Reshaping a minibinder against NAD synthetase

A tyrosine, sharing a strand with an arginine and a lysine, stands out in a site rich in positive charge on NAD synthetase from the Rhizobium/Agrobacterium group. An 84-residue minibinder is modelled against this site. All structures and binding outcomes here are computational predictions, and none has been measured.

Target sequence: MSWIYPADIEPTDYAGFVYRITNLVTGQMYIGRKYLWSKSKGKKAVQSKWQGYWGSSKELAADIKELGQDKFRREILAFYPTRAATNYAEVAYQMKLDVLTAKLEDGSFAYYNRNILARYFHKTAIDYAAGLVVRDVTGV

Starting binder: NEDEEKLKELIEYIDNEFGNVESPKAKEAYAAFLEKFMAIAKAGEEAGDLASALNSLYDLTQAHRDRLEDIEFEEAAEEAKKQQ

Structure prediction before any mutation:
């Protein structure tokens, strides 16, 4: 299944993108990023194999192997002009979507994501979710 | 304690995400990464300052994610040259 993005955009004009992969059978999702170009250290930049990229999650990979690629949707959410912006955006999407604690309607985890920045894991996210909110400003 | 739990989570992450690379270049990079990782973790435990060590370990881990992706680019470029 090809990446879904607007036909009038040339991805290779950008440094990277943030994406969502969706298991169409379960509804479980994955939020990640992919660089489009190698670093140019005095050499010609090399385009990544982004067209065939299916994310870095082992659990997602196992489900793709079991169910087949045609049961999954790959969406590009945004393109960025730099690696730094791409990394920032990955974190921003993952935080805004609560990828470590969000639940589907059946109570299972909504995302395959197991960490943010290799720094925040389920234990921390669960403790965060149990926080006592005394003034909610997230809507502004 | 909390910092020890965070270290265990990070060790599990690097084992799962970095430990099963196939290319010789990626394996060599992982071995060098692990040596540095374990040295920082050990120094932090011996100094009683695992929190400071964890901050360094998180940065090292994020840099290794990028290093592995760059290795993929380097290997793709080398493979393309062999087909010329």
């Amino acid at each position: 299944m090809s990446w879904i993005y607007p036909a009038d955009i040339e991805p290779t004009d950008y440094a990277g993108f943030v994406y969502r992969i969706t298991n169409l059978v379960t509804g479980q999702m994955y939020i990640g990023r992919k660089y489009l170009w190698s670093k140019s250290k005095g050499k010609k930049a090399v385009q990544s194999k982004w067209q065939g990229y299916w994310g870095s999650s082992k659990e997602l990979a196992a489900d793709i192997k079991e169910l087949g690629q045609d049961k999954f949707r790959r969406e590009i959410l945004a393109f960025y002009p730099t690696r730094a912006a791409t990394n920032y955006a990955e974190v921003a999407y993952q935080m805004k979507l609560d990828v470590l604690t969000a639940k589907l309607e059946d109570g299972s985890f909504a995302y395959y994501n197991r960490n943010i920045l290799a720094r925040y894991f389920h234990k921390t996210a669960i403790d965060y979710a149990a926080g006592l909110v005394v003034r909610d400003v997230t809507g502004v | 304690n909390e910092d020890e739990e965070k270290l265990k989570e990070l060790i599990e992450y690097i084992d799962n995400e970095f430990g099963n690379v196939e290319s010789p270049k990626a394996k060599e990079a992982y071995a060098a990464f692990l040596e540095k990782f374990m040295a920082i973790a050990k120094a932090g435990e011996e100094a009683g300052d695992l929190a400071s060590a964890l901050n360094s370990l998180y940065d090292l881990t994020q840099a290794h994610r990028d290093r592995l992706e760059d290795i993929e680019f380097e290997e793709a470029a080398e493979e393309a040259k062999k087909q010329q």

Helix 3 of the binder sets D66, E69 and D70 against that tyrosine, target Y35, and the basic residues around it. Helix 1 rests E9 and Y13 on target F121. Each candidate adds binder substitutions to the running best, which is initially the starting design.

The first candidate combines N16Y and F73Y. Binder N16 hydrogen-bonds through its backbone to target K58, while F73 lies against target Y35, W37, S38, Q47 and S48. The pair is predicted to be severely damaging. No reliable bound arrangement emerges, so although either larger side chain might crowd the interface, neither can be singled out.

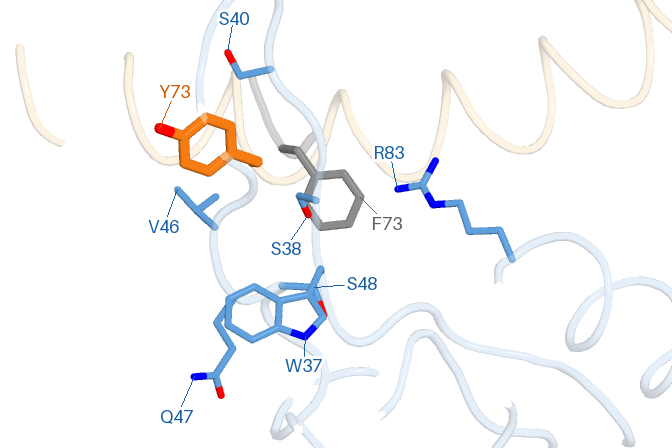
F73Y near target W37, S38, Q47 and S48, with the old side chain gray, the new one orange and target residues blue. These views use one predicted model apiece and draw its polar contacts as dashes; only those that persist from model to model count as bonds in the text.

D66E and E69D exchange the lengths of two acids. Both original residues contact target R33 and Y35, and E69 also pairs with target K34. The exchange is predicted to be neutral and is not kept. E66 adds a salt bridge to target R83, while D69 loses its links to K34 and the Y35 backbone, so gain and loss may cancel.

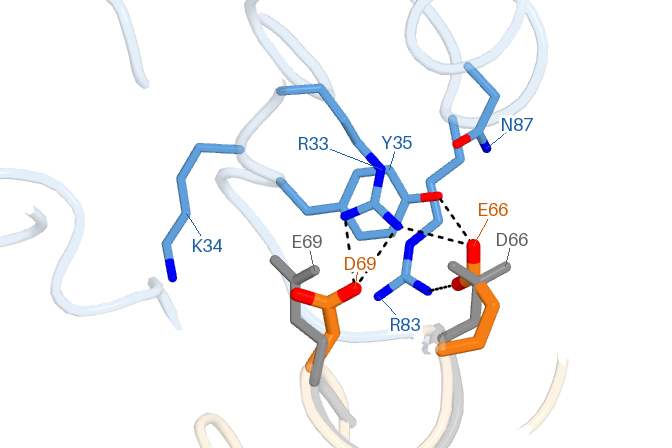
D66E and E69D beside target R33, K34, Y35 and R83.

L10Y and N16G alter a leucine that only grazes target A118 and F121, and the asparagine resting on target K58. This candidate is inferior by the score. Y10 meets both target neighbours and hydrogen-bonds to the A118 backbone, but G16 nearly loses K58. That loss, or glycine's tendency to loosen helices, may outweigh the gain.

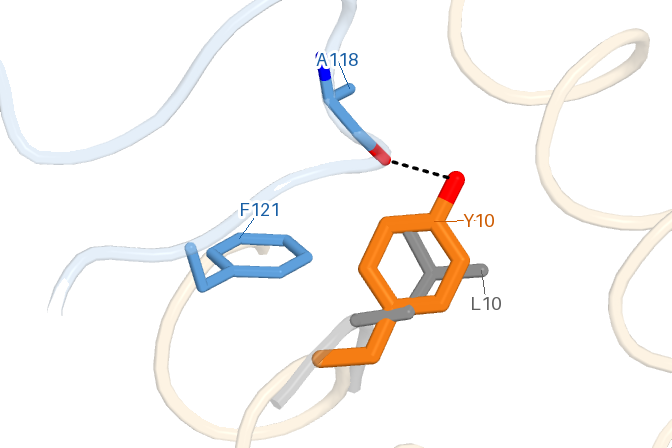
L10Y beside target A118 and F121.

E9L replaces the glutamate lying against target F121 with a hydrophobic residue. Binding is predicted to be much weaker, and the binder can no longer be placed with confidence. Leucine might seem a natural partner for an aromatic ring, but the glutamate's charge or unbranched shape may matter more here.

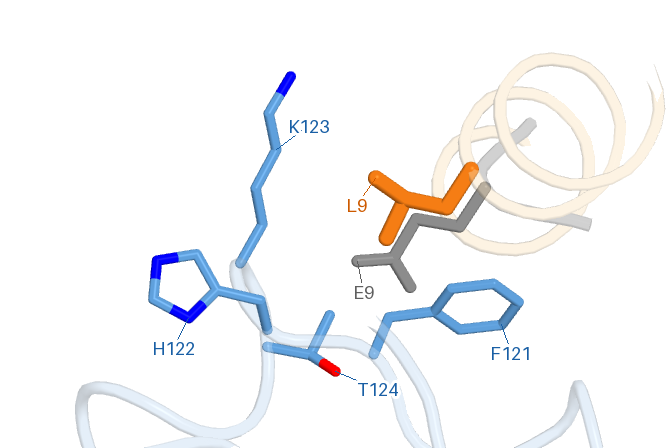
E9L near target F121, H122 and K123.

Y58Q removes the binder ring that leans on target R119. It is predicted to be tolerated, with no advantage, so the tyrosine stays. Q58 still lies along the arginine and adds a hydrogen bond to it, suggesting that a long, neutral polar side chain can stand in for the ring.

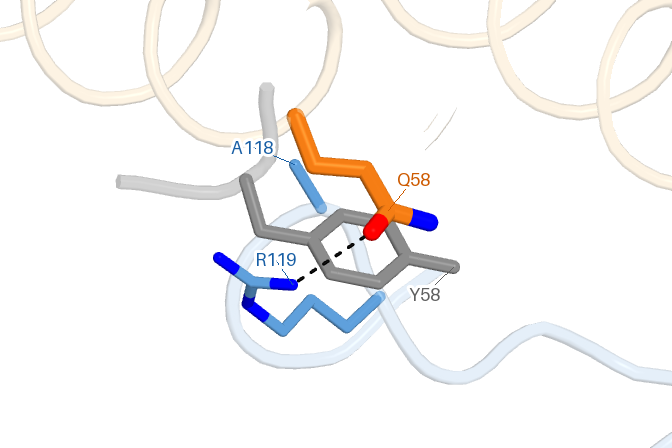
Y58Q beside target A118 and R119.

E9G and Y58L change the binder residues touching target F121 and R119, respectively. Together they are predicted to be deleterious. The modelled complex is too uncertain to yield contacts. A need for E9 would fit both this result and E9L, though L58 may contribute.

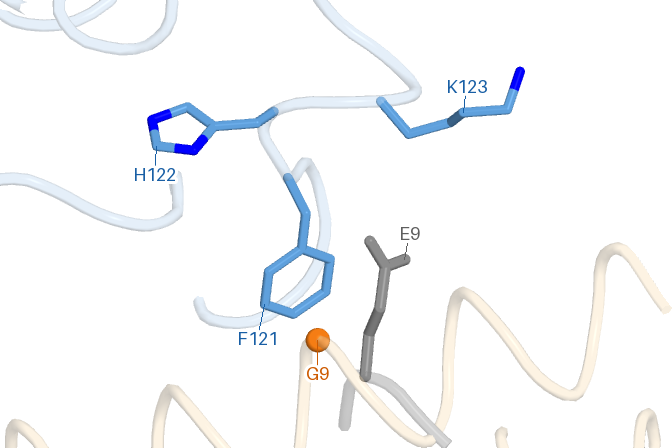
E9G near target F121, H122 and K123.

Y58E puts an acid in place of the ring on target R119, while E69Q neutralizes the acid bridging target R33 and K34. The candidate is predicted to bind more weakly. E58 forms a salt bridge with R119, and Q69 holds on to target Y35 but loses both ion pairs. The new bridge apparently fails to compensate, and may carry its own cost.

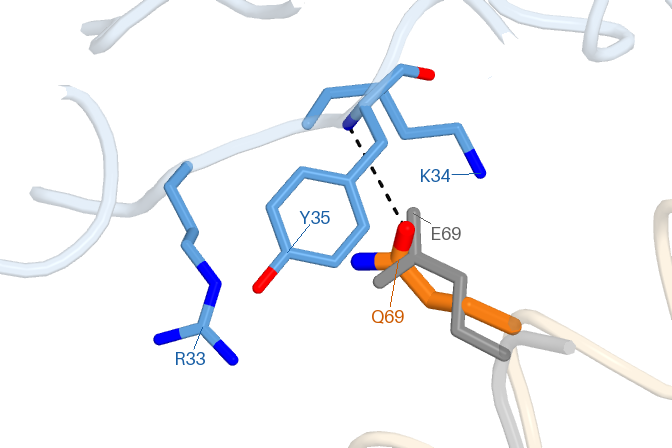
E69Q beside target R33, K34 and Y35.

E75D shortens a helix 3 acid that has no persistent target partner. The predicted effect is neutral, and the running best is unchanged. D75 also stays clear of the target, which probably explains the indifference.

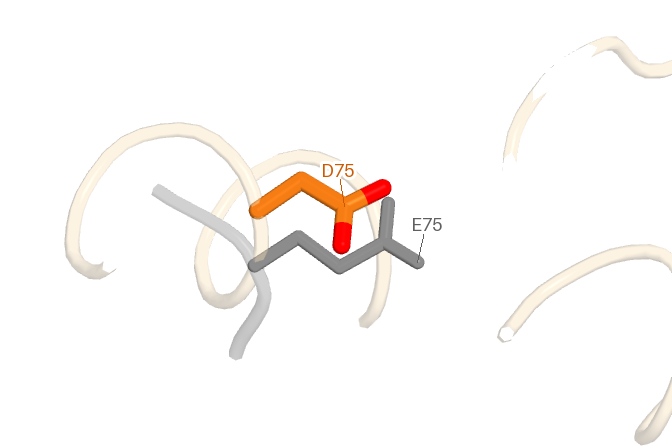
E75D, with no target residue close enough to draw.

In the next candidate, E17K reverses a charge at the fringe of target S56 and K58, and Y58S shrinks the residue on target R119. The result is inferior by the score. K17 hydrogen-bonds to target Y30 and S56, and S58 to the target A118 backbone. However, position 58 no longer covers R119, and binder Q62 loses its hydrogen bond to target L117. These losses plausibly outweigh the new bonds.

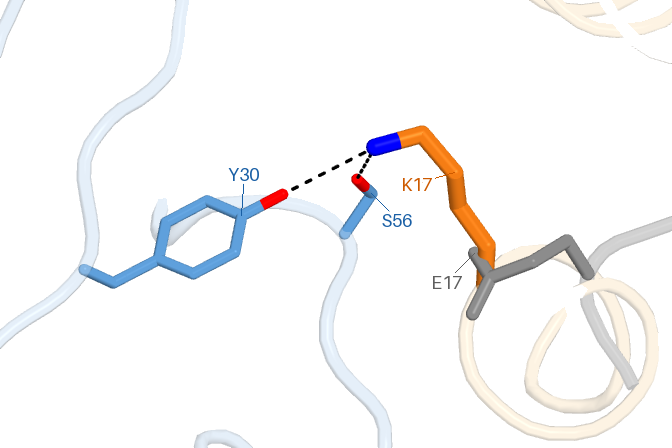
E17K beside target Y30 and S56.

Y58D, made alone, swaps the ring against target R119 for a short acid. It is predicted to be deleterious, even though D58 forms a salt bridge with the arginine. Since glutamine keeps the packing and is tolerated, contact along the arginine may be worth more than an ion pair, which must pay for shedding water.

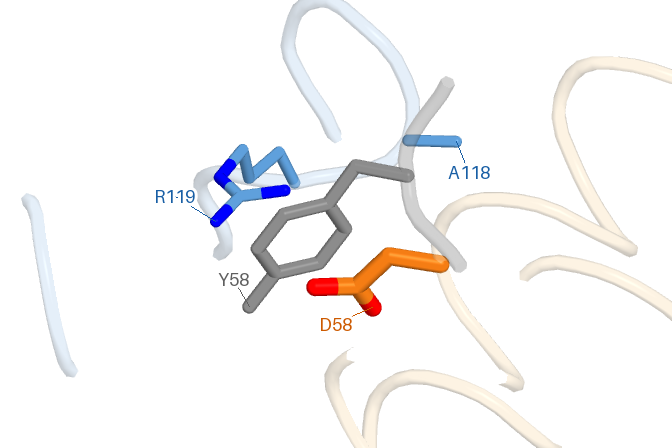
Y58D beside target A118 and R119.

F73V trims the large ring that spans target Y35, W37, S38, Q47 and S48. This candidate is predicted to bind more tightly and becomes the running best. V73 touches target S38, V46 and S48, and binder D70 gains a hydrogen bond to the target K39 backbone. A smaller side chain may let helix 3 settle against this loop.

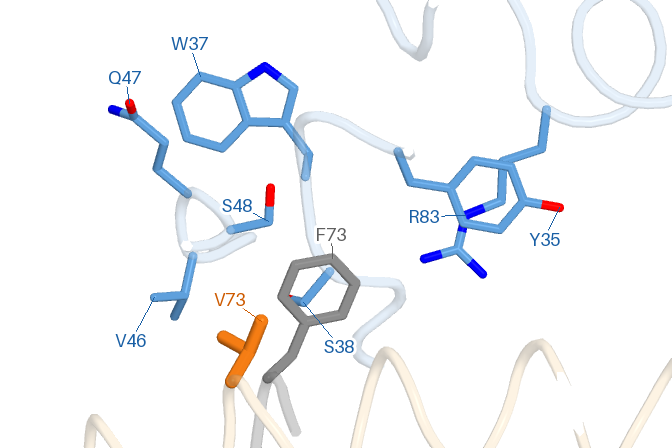
F73V among target Y35, W37, S38, V46 and S48.

With V73 in place, N55V replaces a hydrogen-bond partner of target R119, and E69D shortens the acid on target R33, K34 and Y35. The combination is predicted to be damaging. V55 has no lasting contact, while D69 retains both salt bridges but misses the Y35 backbone. Either lost hydrogen bond could be responsible, although E69D is tolerated alongside D66E.

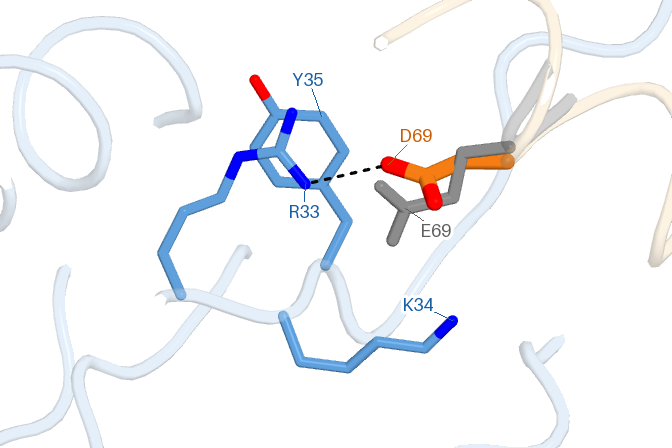
E69D beside target R33, K34 and Y35.

N55D and Q62E turn two amides into acids. N55 hydrogen-bonds to target R119, and Q62 both touches target L117 and bonds to its backbone. Weaker binding is predicted. D55 gains a salt bridge to R119, but E62 leaves L117 and merely brushes target N87. A likely reason is that glutamate, unlike glutamine, cannot donate a hydrogen bond to a backbone carbonyl.

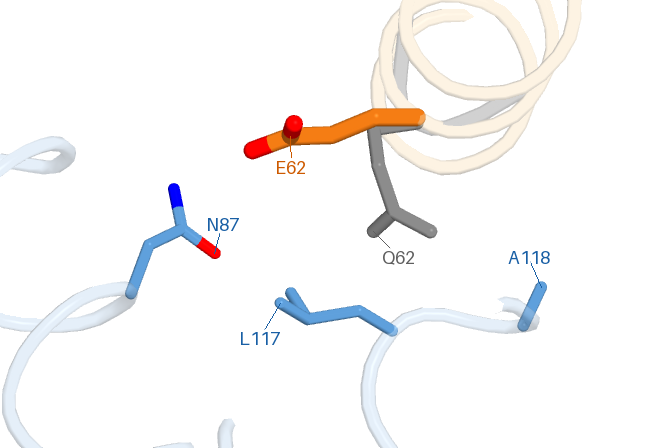
Q62E near target N87, L117 and A118.

V73A further reduces the residue touching target S38, V46 and S48, and K82A removes a binder lysine with no regular target contact. The pair is superior by the score, and both substitutions are carried forward. A73 touches only S48, while binder E74 gains a hydrogen bond to target S40. Less bulk may again help the helix fit, but removing a positive charge could also suit this basic site.

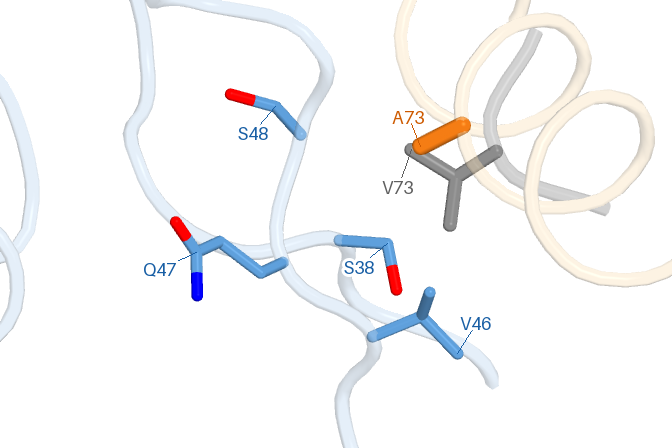
V73A near target S38, V46, Q47 and S48.

F18Y and S52G change residues in helices 1 and 3, neither consistently touching the target. They are predicted to be beneficial together and join the running best. The new residues make no steady contact either, so the interface contacts do not explain the gain.

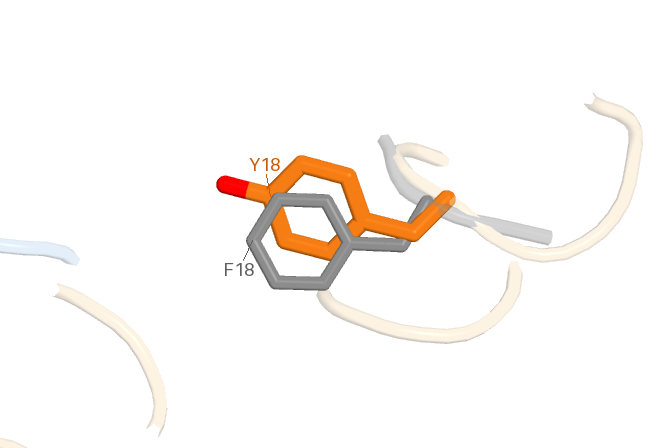
F18Y, with no target residue within drawing range.

E22K reverses the charge of a binder loop residue that lacks a stable target partner. It is predicted to be neutral and is not retained. K22 finds no partner either, and is presumably too far from the target to matter.

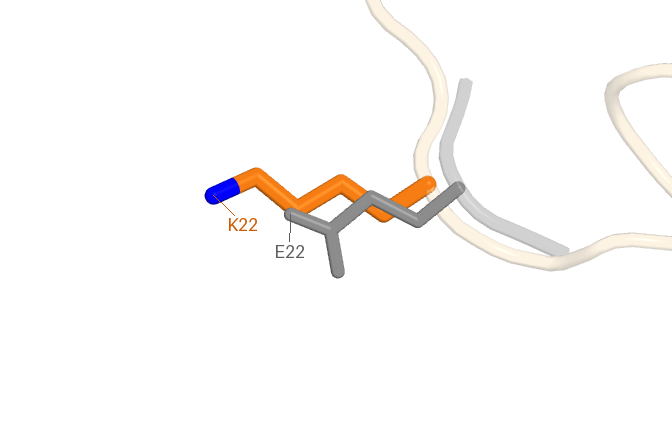
E22K, with no target residue near enough to show.

D70N removes the charge from a residue that touches target S38 and K39, bonds to the K39 backbone and pairs with target R83. The candidate is inferior by the score. N70 keeps the backbone bond, but loses S38 and makes only a hydrogen bond to R83. Because the two side chains are so alike in shape, the missing charge is the likely cause.

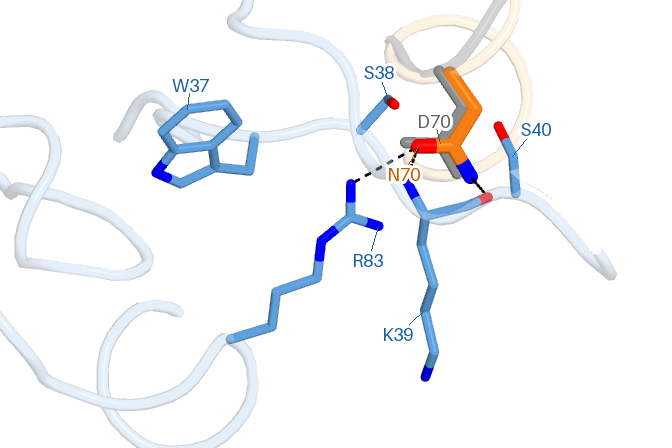
D70N beside target S38, K39 and R83.

The best design overall therefore carries F18Y, S52G, F73A (by way of valine) and K82A. It is predicted to bind far more tightly than the starting design, and its interface is modelled with confidence.

Final binder: NEDEEKLKELIEYIDNEYGNVESPKAKEAYAAFLEKFMAIAKAGEEAGDLAGALNSLYDLTQAHRDRLEDIEAEEAAEEAKAQQ

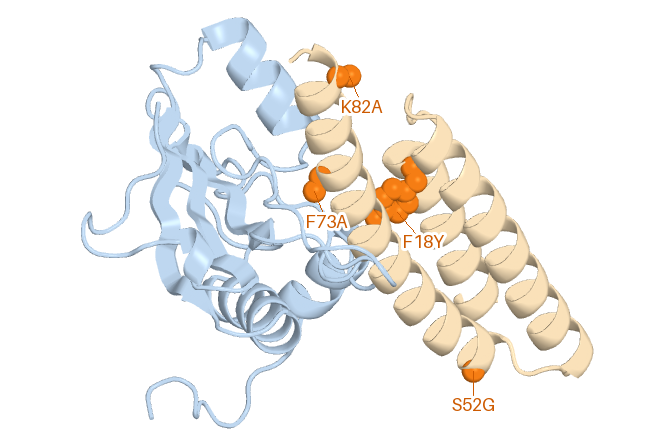
The final complex, with the target pale blue, the binder pale orange and side chains that differ from the start as orange spheres.

Against this target, the predictions favor acids at binder positions 66, 69 and 70, facing target R33, K34, Y35 and R83, with glutamate at 69 long enough to reach the Y35 backbone. Beside them, position 73 does best with a small side chain, valine or alanine, in place of an aromatic ring. Along target L117 to R119, they favor neutral polar residues: binder N55, Q62 and either tyrosine or glutamine at 58. On helix 1, they favor keeping E9 against target F121 and, less certainly, N16 by target K58. Binder Y13 also lies on F121, though it is never varied.

The predictions argue against adding acids simply because the site is basic: every candidate that introduces one at 55, 58 or 62 is inferior by the score, despite a new salt bridge. They favor preserving the existing acidic cluster, the packing and the hydrogen bonds to the target backbone, while leaving room for the target loop from S38 to S48.